Engineer: The target is a TIGR03619 family F420-dependent LLM class oxidoreductase from Actinomycetota.

Target sequence: MNGLTFGLQLPVQAQSTLFAQPWERDAGPAEIAAVAQACDAHGFGYVAVCDHVAIPREHAPRMTTTWYDTVATLGWLAGITRRVKLLSHVYVVAYRHPLLTAKAFATLDALSGGRAVLGVGAGHLEGEFALLGVPFAERGRRTDEAVRAVRAKFADEWGGGDGGQRPRPVQPGGPPIWIGGSSPAAIDRAARLGDGWLPQGPPPEGTAAAVAALRARLAAAGRADAPFVVGGGMHVYVGVPHDGVPERAVTGEPEKIAALLRAEAELGVTHVQLSFPVRGHEELVDQIAAFAHEVMPLAGGGGEG

Starting binder sequence: MNYEKMTIEELLKRMAKEFPVPTEYMFELYDIAKSDGDDPIESLEQFSELTGEQGSSFSGFLNILIKKLKEE

Analyst: Every structure and binding effect discussed here is a computed prediction, not a measurement.

Engineer: What does V21E do, in the binder's second helix?

Analyst: V21 has no contacts to assign, since the starting design cannot be placed reliably on the target. The mutation is expected to help and becomes the template. E21 rests against target L18 and forms a salt bridge with target R62, a charge pairing unavailable to valine that probably helps settle the binder.

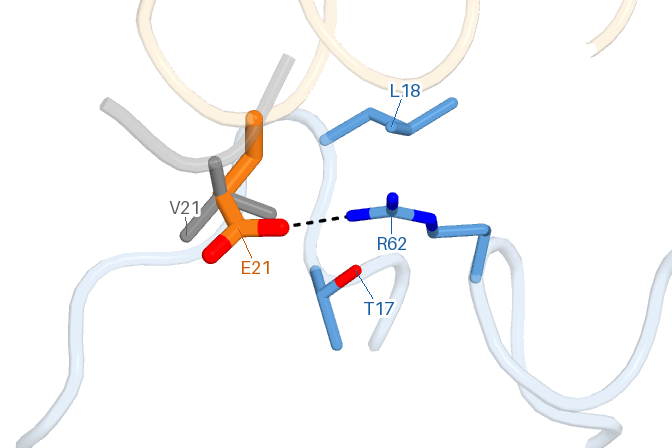
Binder V21E near target T17, L18 and R62, with the old side chain gray, the new one orange and target residues blue. Dashes in these pictures mark polar contacts in a single prediction; some don't hold up in repeat predictions, and the text doesn't count them.

Engineer: Next door, binder P22 lies against target L18. What about P22L?

Analyst: It is predicted to be strongly deleterious, and the binder loses its defined placement. Proline's compact ring may fit beside L18, or shape the start of the helix, in a way leucine cannot.

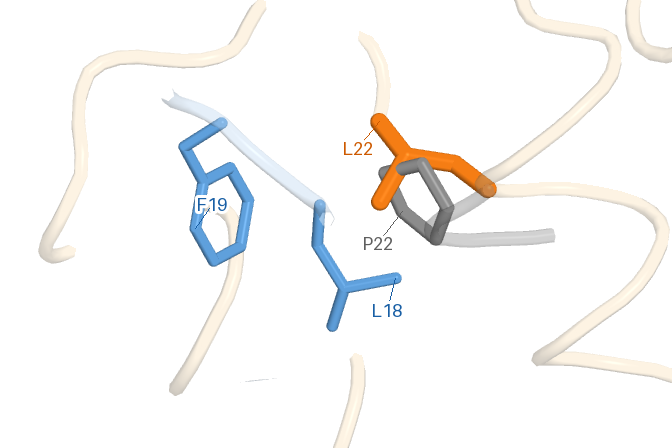
Binder P22L with target L18 and F19.

Engineer: E28M, in the same helix, replaces a salt bridge partner of target R62.

Analyst: The modelled interaction gets much weaker, with no dependable binding geometry left. Methionine is uncharged, so this arginine apparently needs more acidic company than E21 provides.

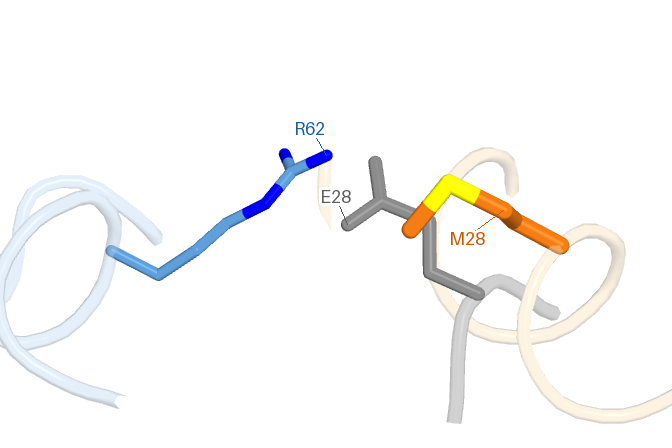
Binder E28M with target R62.

Engineer: And F19H? That binder loop residue leans on target R248.

Analyst: This mutant is far less likely to bind, by the model, and finds no convincing position. A phenyl ring can shelter arginine's chain and attract its charge, and the smaller, more polar histidine probably does both less well.

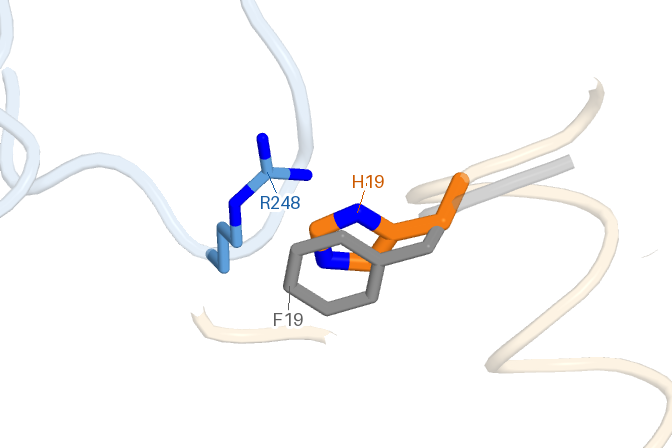
Binder F19H with target R248.

Engineer: In the binder's third helix, Q46 contacts target F136. How does Q46I fare?

Analyst: It is predicted to stabilize the complex, so the template is now V21E+Q46I. I46 keeps F136 and also reaches target H124. A branched hydrocarbon plausibly suits these rings better than a polar amide.

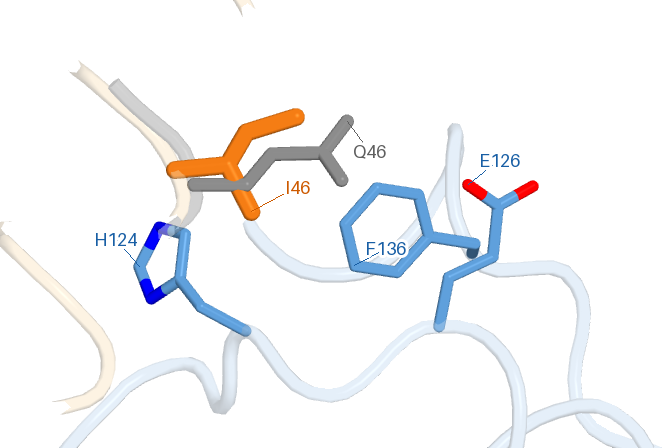
Binder Q46I with target H124, E126 and F136.

Engineer: I64P changes a residue in the binder's fourth helix that sits on target P202 and P204.

Analyst: That is expected to hurt badly. P64 holds no consistent contact. Binder E53 and Q54 gain hydrogen bonds, but Y25 leaves target H59, and I46 leaves both its partners. Proline likely distorts the helix while removing a nonpolar contact, shifting the whole binder.

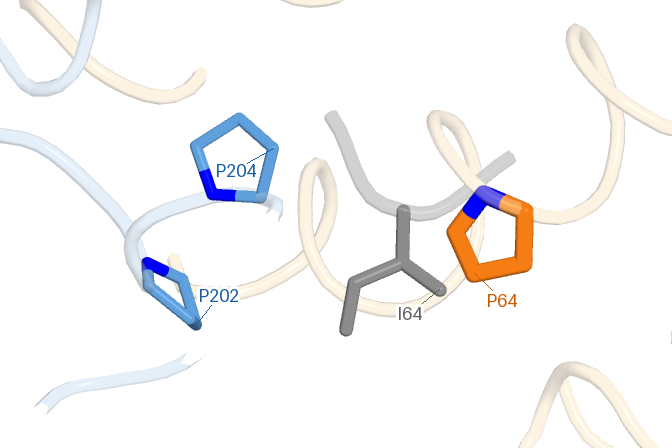
Binder I64P with target P202 and P204.

Engineer: What about E4Q, in the binder's opening loop? E4 only grazes target P204 and E205.

Analyst: The modelled interaction gets stronger, and E4Q joins the template. Q4 hydrogen-bonds to the backbone of target P203. Elsewhere, binder E49 bonds to the target's S183 backbone and binder K67 meets P204. The amide can donate a hydrogen bond where glutamate cannot, and may also relieve repulsion from E205.

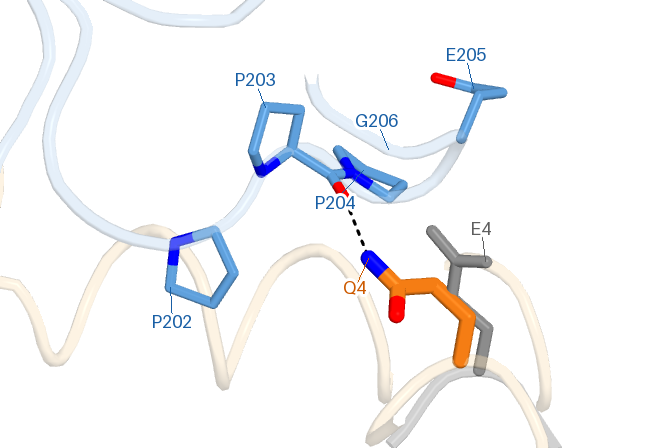
Binder E4Q with target P202, P203, P204, E205 and G206.

Engineer: In the binder's first helix, R14 forms a salt bridge with target E247. What happens with R14F?

Analyst: It is predicted to be beneficial and is carried forward. Yet F14 only brushes target E247 and R248, so the contacts don't explain the gain.

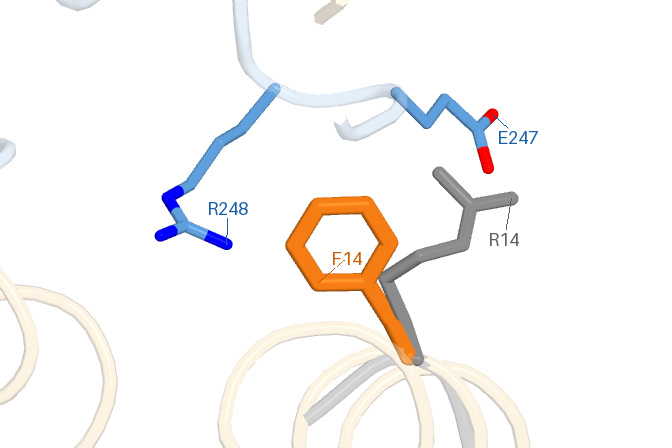
Binder R14F with target E247 and R248.

Engineer: And E18W? Binder E18 nestles against target P246, E247 and R248. It hydrogen-bonds to the backbone of the last two and pairs with R248's charge, though E247's like charge is close.

Analyst: The swap is predicted to destabilize the complex severely. W18 hydrogen-bonds to target H235 and contacts P246, A249 and P277, but the original polar network is gone. Despite some new contacts elsewhere, binder E21 and E24 lose their salt bridges to target R62. The bulky ring seems to pull the binder out of register.

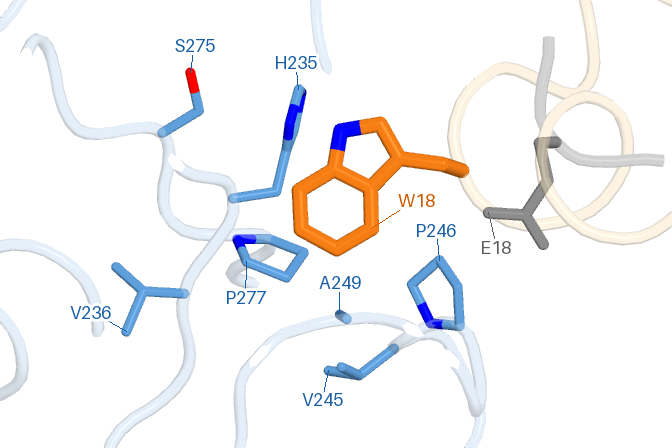
Binder E18W with target H235, P246, A249, P277 and neighbors.

Engineer: G55L is in the loop before the binder's fourth helix. The glycine lightly touches target Q9, H89, Q200 and Q273.

Analyst: By the model, binding becomes much less likely. L55 merely skims Q200. Binder G52 gains a backbone hydrogen bond there, but Y3, E21 and I46 come away from target P202, L18 and F136, respectively. The turn may need glycine's flexibility, or lack room for a side chain.

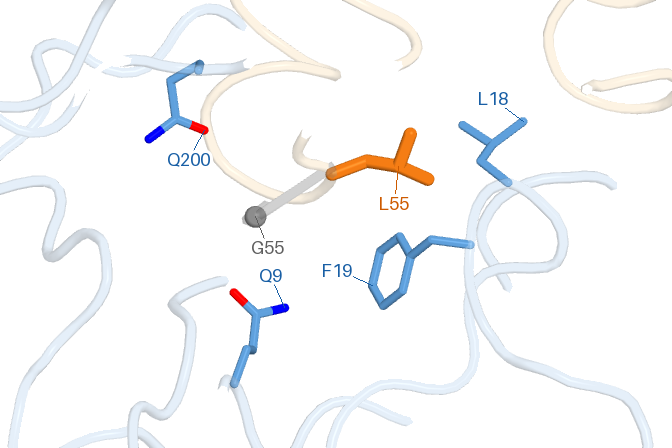
Binder G55L with target Q9, L18, F19 and Q200.

Engineer: Binder S57, in the fourth helix, hydrogen-bonds to target H235. What does S57A do?

Analyst: It is predicted to be neutral, so the template keeps serine. A57 makes only faint contact with target Q200, G201, P202 and H235, suggesting the hydrogen bond is dispensable.

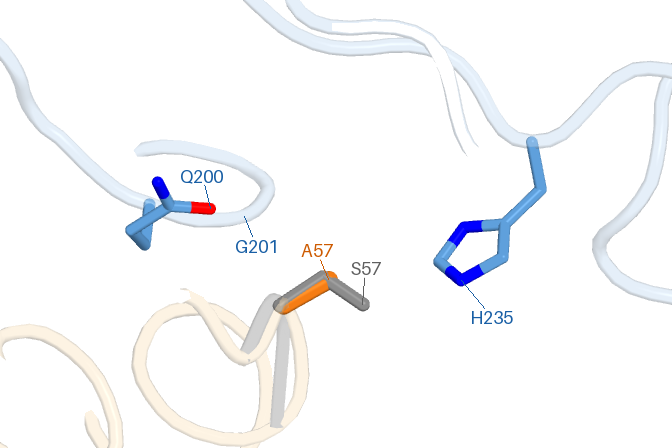
Binder S57A with target Q200, G201 and H235.

Engineer: And S57E, putting an acid in place of that H235 partner?

Analyst: The modelled interaction is about as strong as before, and the template stands. E57 forms a salt bridge with target R248, which perhaps only repays the cost of shedding water from the charge.

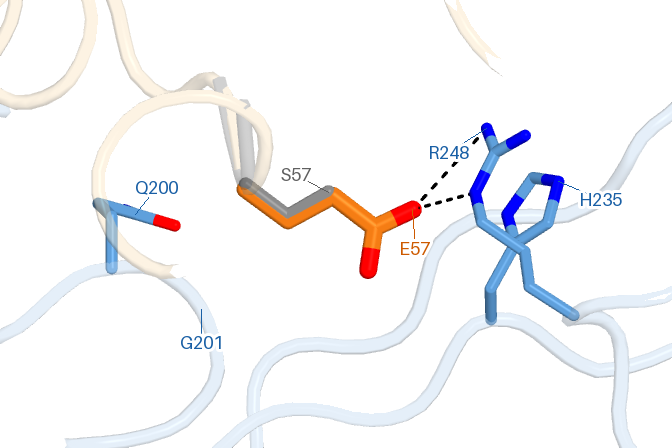
Binder S57E with target Q200, G201, H235 and R248.

Engineer: S57M trades the same hydrogen bond for a long nonpolar chain.

Analyst: It is expected to make little difference and is not kept. M57 lies along target G201, G233, M234 and H235, while binder F19 reaches H235 and E49 reaches target S182. The position appears tolerant, with extra contacts bringing no clear benefit.

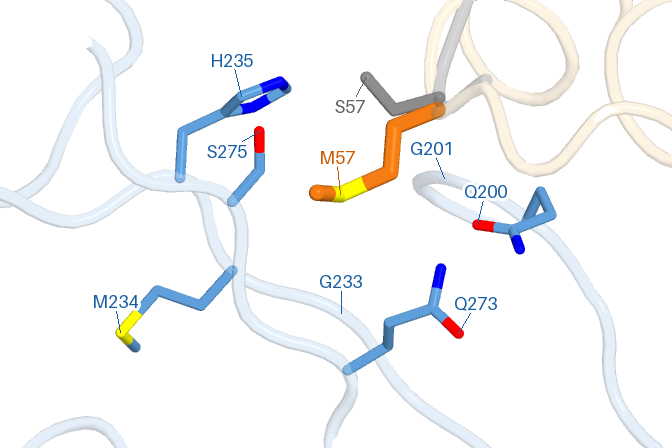
Binder S57M with target G201, G233, M234, H235 and neighbors.

Engineer: Further along that helix, binder F61 rests on target P202. What about F61Y?

Analyst: The predicted binding is essentially unchanged, so phenylalanine stays. Y61 covers P202 too, and the ring presumably matters more than the added hydroxyl.

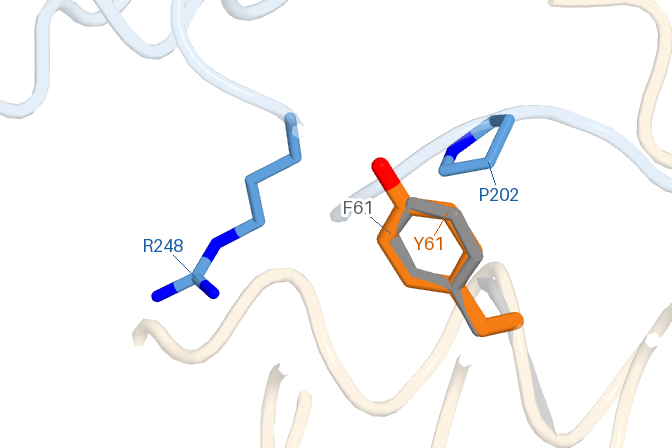
Binder F61Y with target P202 and R248.

Engineer: And F61L, offering P202 an aliphatic side chain?

Analyst: That is expected to hurt, and the template is unchanged. L61 hardly reaches P202. Binder F14, G52 and S59 gain contacts, but E49 loses its hydrogen bonds to the target's S182 and S183 backbone. Since tyrosine is tolerated, a flat aromatic face against the proline seems to be what counts.

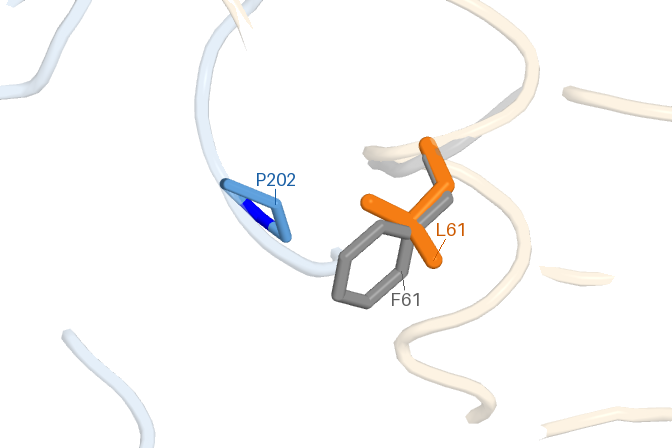
Binder F61L with target P202.

Engineer: Which design is best overall?

Analyst: It carries E4Q+R14F+V21E+Q46I. By the model it is far more likely to bind than the start, and its interface is confidently predicted.

Final binder sequence: MNYQKMTIEELLKFMAKEFPEPTEYMFELYDIAKSDGDDPIESLEIFSELTGEQGSSFSGFLNILIKKLKEE

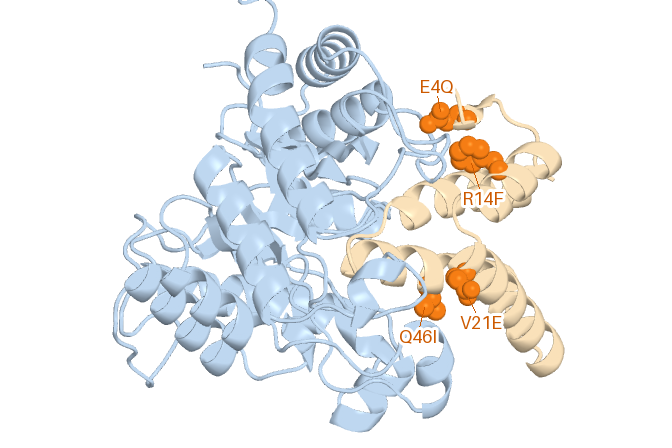
The final complex, with the target pale blue, the binder pale orange and side chains that differ from the start as orange spheres.

Engineer: What does this target want from a binder?

Analyst: The predictions favor acidic side chains around both target arginines: binder E21, E24 and E28 at R62, and E18 at R248, with F19 alongside. They favor nonpolar cover too, from compact P22 on target L18 and I46 on H124 and F136. The target's proline-rich loop suits an aromatic ring at binder position 61, isoleucine at 64 and a neutral hydrogen-bond donor at 4.

Binder E53 also bonds to the target's backbone at V90 and from A122 to H124, and Q54 to target H52, though no mutant tests either. Binder position 57 is permissive, and phenylalanine is favored over arginine at 14 for unclear reasons.

The predictions argue against replacing the acids at binder positions 18 and 28 with hydrophobic residues, adding bulk at 22 or 55, putting histidine at 19 or leucine at 61, and placing proline within the fourth helix.